Biochemist: The target is a DUF600 family protein from Micrococcales, possibly a single domain of it: MSEPSGLFAEQEAFNTVGSILFGLLVDGDERIEYRSSMTVAGVASKVMAFNPAGRLEAPSGRYNTPDTPYALDRAFKVLRQACYRPGAGTWFSVLVVVQASGAASVEYNYDREVDFSLGGIDPISYVTDQEKFPRNVDQQPEWLKLRLAEGRARLAARDK

The starting design is a 63-residue minibinder: MDYKIDYEEELVLYINKDGIVIELDLFYIWRLFSGKNKKEGFEETIRSEEFKEFVKEIVKKIQ

A model of the two together, with the target as the first chain:
């Protein structure tokens, strides 16, 4: 149960994150956008509920940042697990958009190196991620190979 | 910058900066701190003052 993956598990996990995001919408919100970068070691996420009366401003419109339940990032961790393919890993970042109508969309990033917004993440995080969601060497982009080598070297240097 | 360590349920460091929520797994931080791959001494170490000072350094780097 802690390791479900496949198309059914993916659909169930997506429905769960979509329902949580939909539940965060309040009157006047047009849509909610969830963006995160993720490894097993950490998550950096941002939620924007777009509303013409929003207190904050982005190029795409005014928005509020709703209080998010801890269950939201946990549900996205389940989605990340469900998207795992043996030998091919899982995604490193995601964008989910839920409209006030209830329509939802998702974009996954499997191959581009992510920016954890606030200064990156230590290469050891990718070693931890490779342990749980392994990618065969031929499925590793070059940036990931470099981060894994860095992280392994740092672990070896400290293991004395 | 606001941060909180959850020792009870999630075993995570939470940081909120300008609407960006960051969660870092305490096991990951412990690997950075200790260099170990297994959780021997984990529960004791993550509650130590040395570990808490290390966490403050991580929070400072997330600028």
């Amino acid at each position: 149960m802690s390791e479900p993956s496949g198309l059914f598990a993916e659909q169930e996990a997506f429905n769960t994150v979509g329902s949580i995001l939909f539940g965060l919408l309040v009157d006047g919100d047009e849509r909610i956008e969830y963006r995160s970068s993720m490894t097993v070691a950490g998550v950096a996420s941002k939620v924007m509920a777009f509303n013409p009366a929003g207190r904050l401003e982005a190029p795409s419109g005014r928005y509020n940042t709703p209080d998010t339940p801890y269950a939201l990032d946990r549900a996205f961790k389940v989605l990340r697990q469900a998207c795992y393919r043996p030998g091919a890993g899982t995604w490193f970042s995601v964008l989910v958009v839920v409209q006030a109508s209830g329509a939802a969309s998702v974009e996954y990033n499997y191959d581009r190196e992510v920016d954890f917004s606030l200064g990156g993440i230590d290469p050891i995080s990718y070693v931890t991620d490779q342990e749980k969601f392994p990618r065969n060497v031929d499925q590793q982009p070059e940036w990931l190979k470099l981060r894994l080598a860095e992280g392994r070297a740092r672990l070896a240097a400290r293991d004395k | 910058m606001d941060y909180k360590i959850d020792y009870e349920e999630e075993l995570v460091l939470y940081i909120n900066k300008d609407g960006i929520v960051i969660e870092l797994d305490l096991f990951y931080i412990w690997r950075l701190f200790s260099g170990k791959n297994k959780k021997e001494g984990f529960e004791e170490t993550i509650r130590s003052e040395e570990f808490k000072e290390f966490v403050k350094e991580i929070v400072k780097k997330i600028q």

How does it sit?

Structural biologist: Every structure and outcome here is computed, with no binding measurements behind it. The binder's third strand pairs with a target strand, its Val21, Glu23 and Asp25 making backbone hydrogen bonds to target Ser45, Val43 and Ala41. From the binder's first helix, Tyr28, Arg31 and Leu32 meet the target between Ile121 and Glu131. This design is our first template, the running best on which swaps are made.

Biochemist: The first round puts phenylalanine in place of Leu24 and tryptophan in place of Tyr28. What happens?

Structural biologist: Leu24 grazes target Ala41 and Gly42. Tyr28 rests against target Ala41, Ile121, Asp122 and Ser125, hydrogen bonding to the Asp122 backbone. The pair is predicted to bind worse. No reliable pose emerges, so crowding by either larger side chain is only a guess.

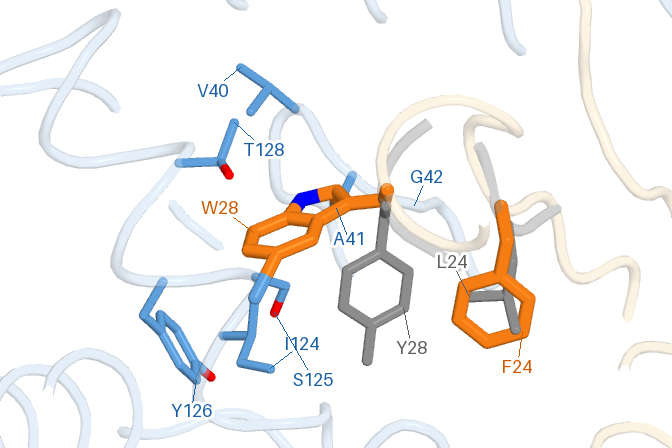
Tryptophan in place of Tyr28 and phenylalanine in place of Leu24 near target Ala41, Gly42 and Ser125, with old side chains gray, new ones orange and target residues blue. The close-ups each come from a single predicted structure, whose polar contacts are dashed; a bond that most other predictions lack is treated as absent in the text.

Biochemist: What about asparagine in place of Val21 and threonine in place of Ser34?

Structural biologist: Val21 pairs with target Ser45, and Ser34 brushes target Arg158. This is a predicted gain and becomes the template. Asn21 keeps the pairing and adds a hydrogen bond to target Thr68, while Thr34 makes no lasting contact. The amide's new bond plausibly helps, though neither swap is tested alone.

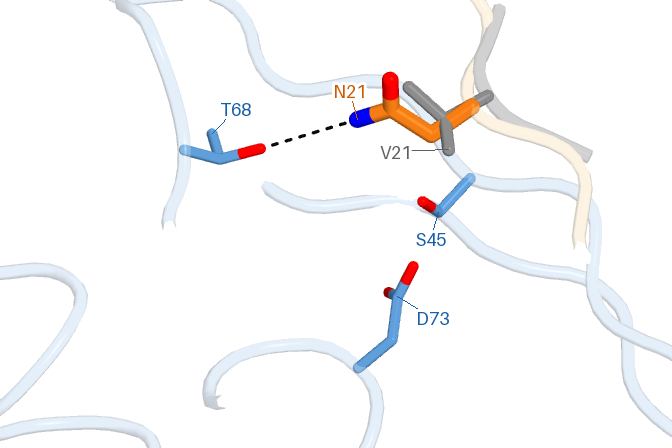
Asparagine in place of Val21, with target Ser45, Thr68 and Asp73.

Biochemist: And glutamate in place of Asn21, with leucine in place of Asp25?

Structural biologist: Asn21 bonds to target Ser45 and Thr68; Asp25 pairs with and leans on target Ala41. The round is predicted to be neutral, so the template stays. Strand pairing survives and the Thr68 bond goes, while the binder's first helix gains packing against target Ile124 and Thr128. Opposing effects may cancel.

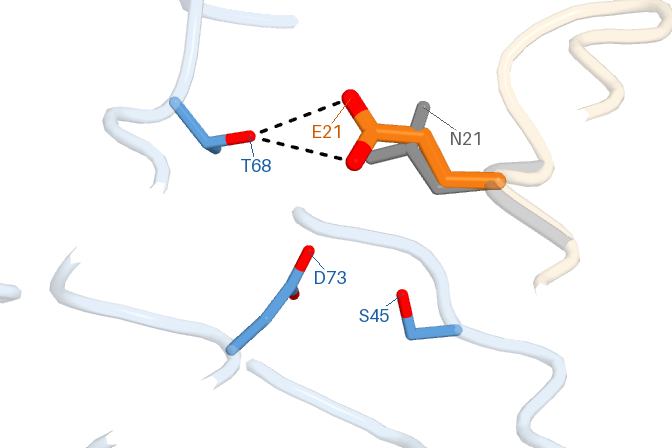
Glutamate in place of Asn21, with target Ser45, Thr68 and Asp73.

Biochemist: Next, methionine in place of Glu10 and arginine in place of Tyr28?

Structural biologist: Glu10 forms a salt bridge with target Arg74, and Tyr28 lies against target Ala41, Asp122 and Ser125. The predicted loss is large, with no trustworthy pose. Removing the charge pair, the aromatic ring or both could be responsible.

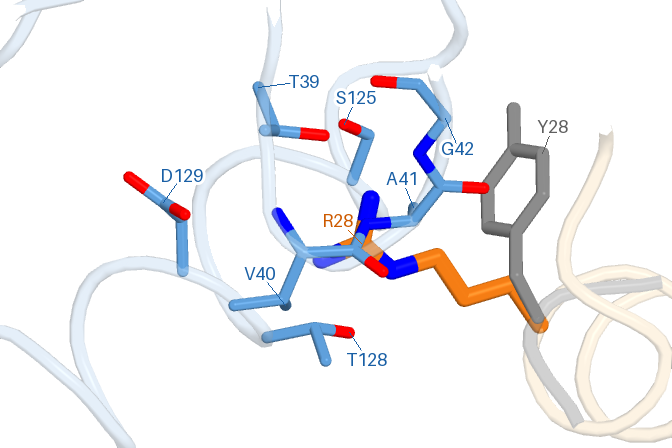
Arginine in place of Tyr28, overlaid on the earlier design's pose, near target Ala41, Ser125 and Thr128.

Biochemist: How about threonine in place of Lys38?

Structural biologist: Lys38 sits in a loop without persistent target contact. The swap is predicted to be neutral. Threonine finds no partner either, which probably explains the indifference.

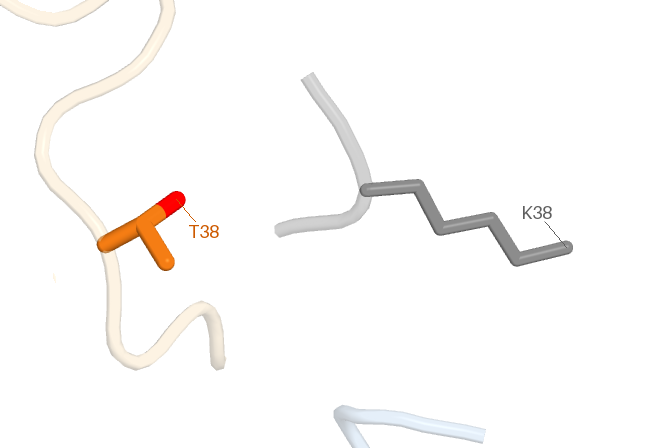
Threonine in place of Lys38, with the old binder overlaid on the new pose and no target residue nearby.

Biochemist: Then asparagine in place of both Asp18 and Lys38?

Structural biologist: Of these loop residues, only Asp18 reaches the target, skimming its Lys46. Predicted binding is about the same, and the template is unchanged. Neither asparagine holds a target contact, so these charges seem dispensable.

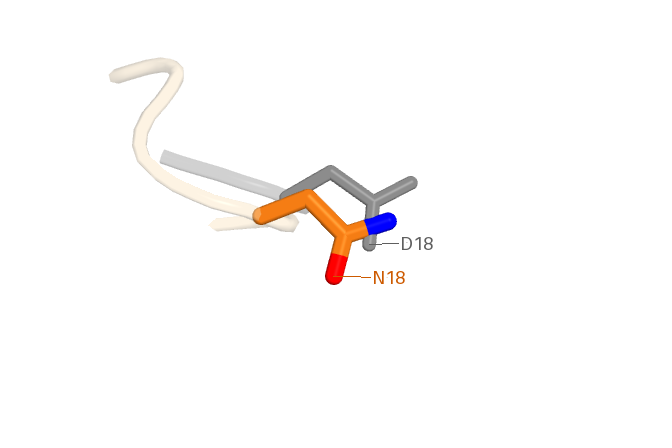
Asparagine in place of Asp18, with no target residue close enough to draw.

Biochemist: What of lysine in place of both Glu23 and Tyr28?

Structural biologist: Glu23 pairs with target Val43 and forms a salt bridge with target Lys77, near the target's like-charged Asp73. Tyr28 lies against target Ala41, Asp122 and Ser125. The variant is predicted to bind far worse and cannot be placed with confidence. Lys23 might repel target Lys77, and Lys28 lacks a ring's broad surface, but the effects cannot be separated.

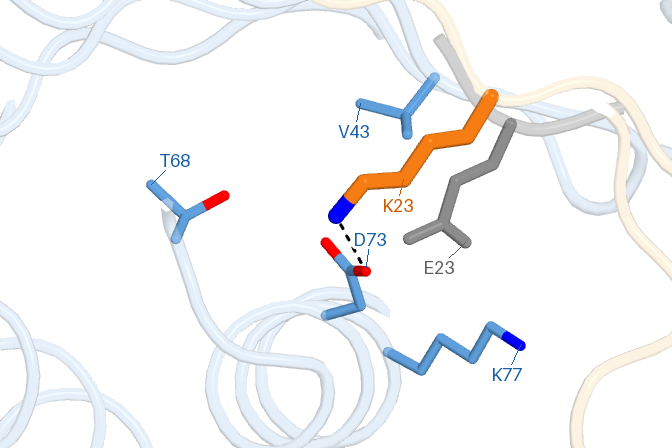
Lysine in place of Glu23, with target Val43, Asp73 and Lys77.

Biochemist: And alanine in place of Leu24, alone?

Structural biologist: This third-strand leucine only grazes target Ala41 and Gly42. The swap is predicted to be strongly deleterious. Alanine grazes the same residues, and although binder Arg31 loses a backbone bond to target Arg158, neutral rounds lose that too. The contacts don't explain it; perhaps leucine supports the binder's own fold.

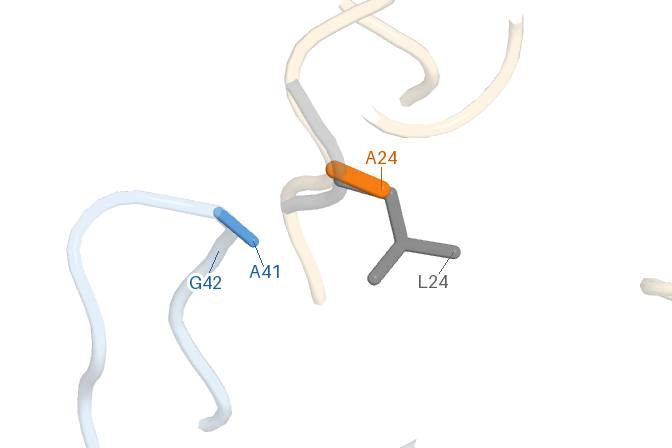
Alanine in place of Leu24, with target Ala41 and Gly42.

Biochemist: What follows from valine in place of Glu10 and arginine in place of Lys38?

Structural biologist: Glu10 reaches from its loop to target Arg74, while Lys38 has no steady partner. The result is a predicted loss. Valine still touches Arg74 but cannot form the salt bridge, and Arg38 stays unengaged. Since position 38 tolerates other swaps, the missing acid is the likelier cause.

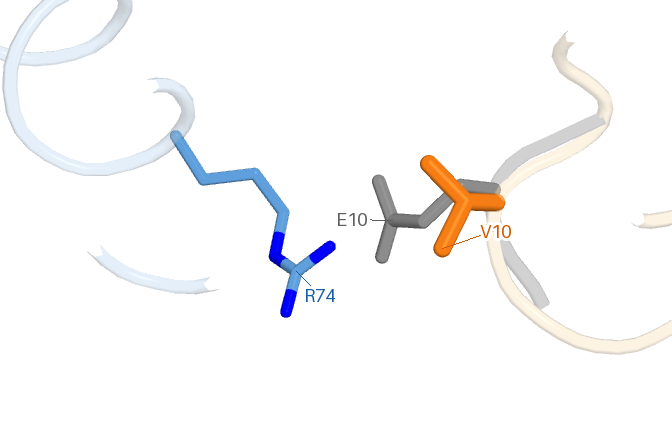
Valine in place of Glu10, with target Arg74.

Biochemist: How does serine in place of Asp25 fare?

Structural biologist: Asp25 sits against target Ala41, bonded backbone to backbone. Serine is predicted to be beneficial and joins the template. It keeps those contacts, while binder Phe27 now meets target Thr128, and binder Tyr28 and Arg31 meet target Ile124. Shedding the charge may let the helix settle closer. The same packing appears with leucine here, where the accompanying swap at 21 may mask a benefit.

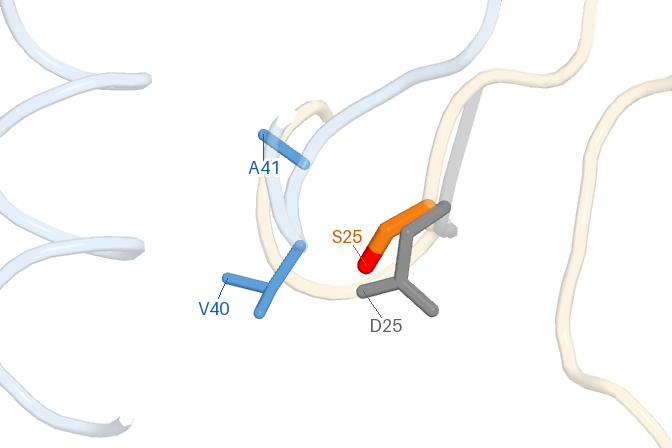
Serine in place of Asp25, with target Val40 and Ala41.

Biochemist: Now arginine in place of Glu10?

Structural biologist: Glu10 still has its salt bridge to target Arg74. A large loss is predicted. Arg10 lies against target Tyr70 instead, while binder Tyr14 loses that contact and binder Asn21 loses its bond to target Thr68. Repulsion from Arg74 probably unsettles this side of the interface.

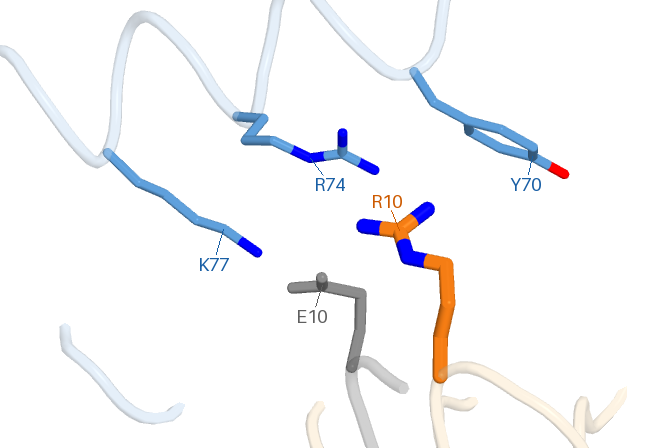
Arginine in place of Glu10, with target Tyr70, Arg74 and Lys77.

Biochemist: And valine in place of Leu24?

Structural biologist: Leu24 remains in faint contact with target Ala41 and Gly42. Valine is predicted to bind far worse. Its own contacts are similar, but binder Tyr28 lets go of target Asp122, and binder Phe27 of target Thr128. Alongside alanine and phenylalanine, this suggests that leucine's particular shape helps position the binder's helix.

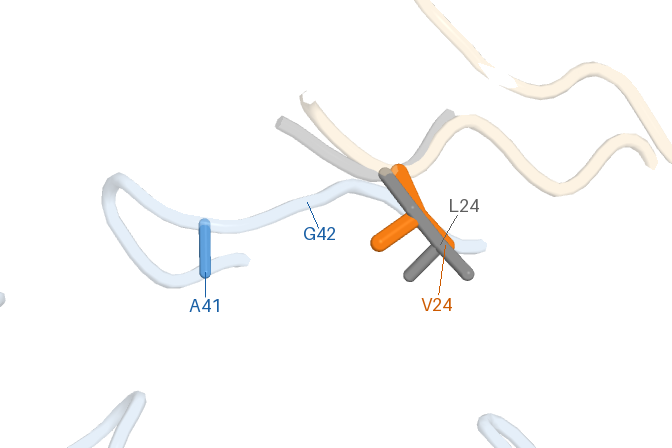
Valine in place of Leu24, with target Ala41 and Gly42.

Biochemist: What about glutamine in place of Lys36 and serine in place of Asn37?

Structural biologist: Both loop residues lightly brush target Leu155 and Asp159. The pair is predicted to bind better and becomes the template. Gln36 stays peripheral, but Ser37 nestles against Leu155 and hydrogen bonds to Asp159 through backbone and side chain. A short hydroxyl side chain seems to suit that carboxylate, though either swap may contribute.

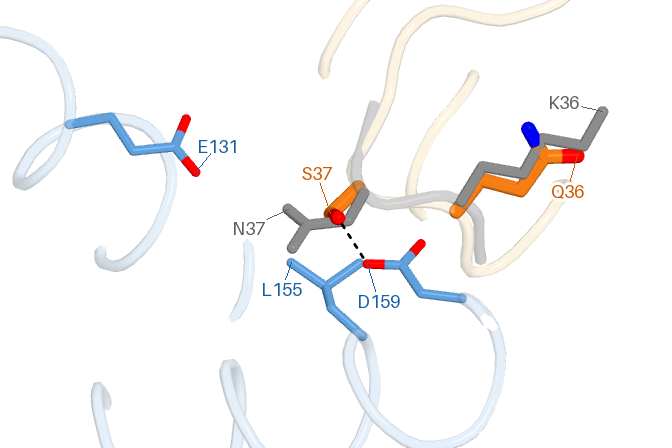
Serine in place of Asn37 and glutamine in place of Lys36, with target Glu131, Leu155 and Asp159.

Biochemist: Next, asparagine in place of Tyr14 and valine in place of Arg31?

Structural biologist: Tyr14, on the second strand, leans on target Tyr70. Arg31 touches target Ile124, hydrogen bonds to target Thr128 and forms a salt bridge with target Glu131. Together the swaps are predicted to be deleterious. Asn14 hardly reaches Tyr70, and Val31 retains only Ile124. Both replacements are probably too short, and valine offers no polar group.

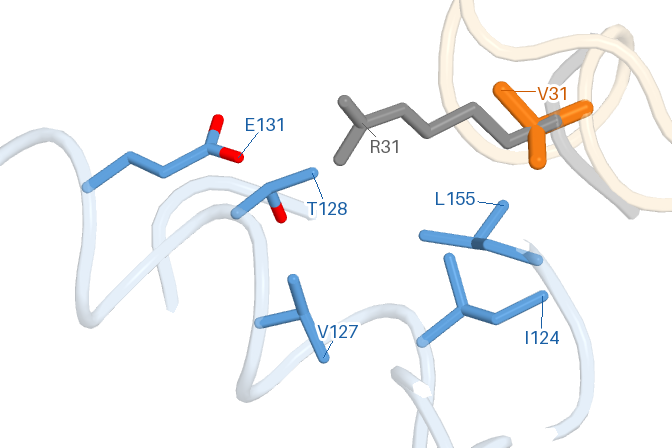
Valine in place of Arg31, with target Ile124, Thr128 and Glu131.

Biochemist: Then histidine in place of Tyr28 and glycine in place of Ser37?

Structural biologist: Tyr28 contacts target Ala41, Ile121, Asp122, Ile124 and Ser125; Ser37 holds target Leu155 and Asp159. This round brings a large predicted loss. His28 misses Ile121 and Asp122, hydrogen bond included, and Gly37 disengages. The smaller ring and the looser loop could each be costly.

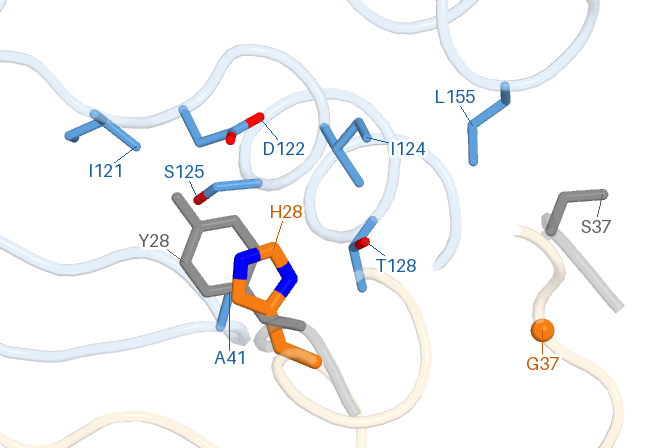
Histidine in place of Tyr28 and glycine in place of Ser37, with target Ala41, Ile121, Asp122 and Leu155.

Biochemist: How about tyrosine in place of both Glu23 and Gly35?

Structural biologist: Glu23 pairs with target Val43 and bridges to target Lys77. Gly35, in a loop, skims target Arg154, Leu155, Arg158 and Asp159. Binding is predicted to be worse. Tyr23 keeps the backbone pairing and lies against target Tyr70 and Asp73, while Tyr35 hydrogen bonds to Arg154. These additions may not repay the lost salt bridge and lost packing elsewhere, including binder Tyr14 against Tyr70.

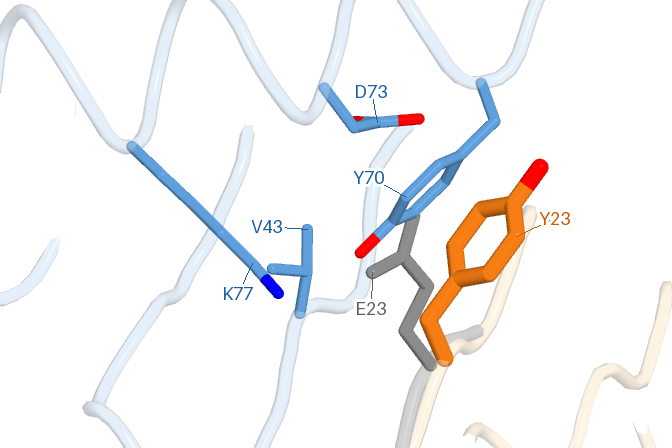
Tyrosine in place of Glu23, with target Val43, Tyr70, Asp73 and Lys77.

Biochemist: And tyrosine in place of Leu32?

Structural biologist: Leu32, on the first helix, rests on target Asp122 and Ile124. The swap is predicted to be strongly deleterious. Tyr32 keeps Ile124 and hydrogen bonds to target Arg154 and, through backbone, Arg158, but leaves Asp122. Binder Phe27, Tyr28 and Arg31 all lose some packing, suggesting that the bulky ring displaces the helix.

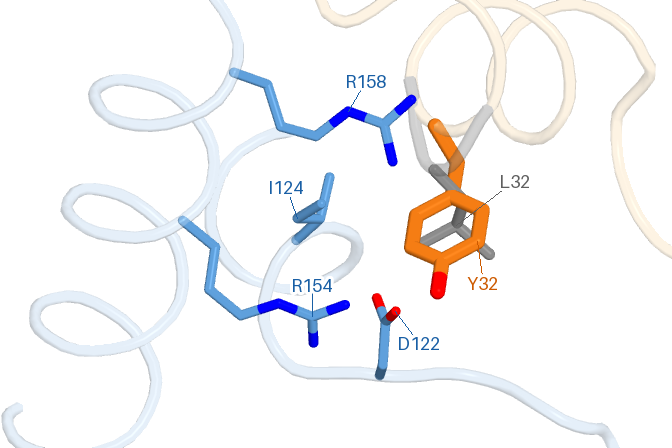
Tyrosine in place of Leu32, with target Asp122, Ile124, Arg154 and Arg158.

Biochemist: Which design comes out best overall?

Structural biologist: The template carrying Asn21, Ser25, Thr34, Gln36 and Ser37. It has a confidently modelled interface and is predicted to bind far better than the start: MDYKIDYEEELVLYINKDGINIELSLFYIWRLFTGQSKKEGFEETIRSEEFKEFVKEIVKKIQ

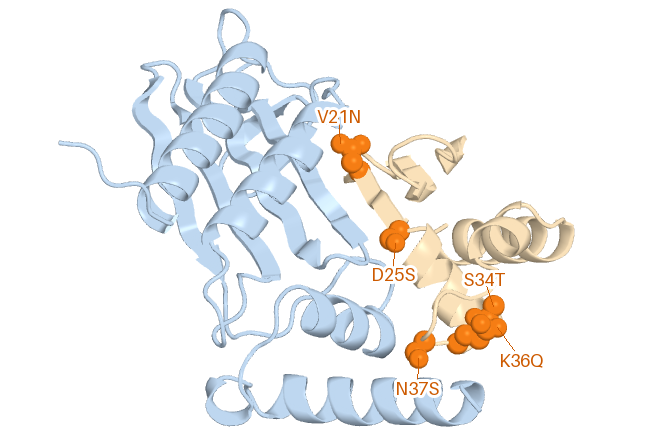
The whole final complex, target pale blue and binder pale orange, with side chains that differ from the start as orange spheres.

Biochemist: So what does this target want from a binder?

Structural biologist: The predictions favor a strand paired with target Ala41, Val43 and Ser45. Along it, they favor asparagine at binder position 21 for target Thr68, glutamate at 23 for target Lys77, leucine at 24 and a small, uncharged serine at 25. On the binder's helix, they favor aromatic Tyr28 reaching the target's Asp122 backbone, long, positive Arg31 for target Thr128 and Glu131, and aliphatic Leu32 against target Ile124. Around these, they favor an acid at binder position 10 for target Arg74, and probably a ring at 14 for target Tyr70 and serine at 37 for target Asp159. Binder position 38 appears tolerant.

The clearest things to avoid, from single swaps, are reversing the charge at 10, shrinking Leu24 and putting a bulky ring at 32. The preferences at 14, 21, 23, 28, 31 and 37 rest on paired swaps and are less certain, although every round that replaces Tyr28 is a predicted loss.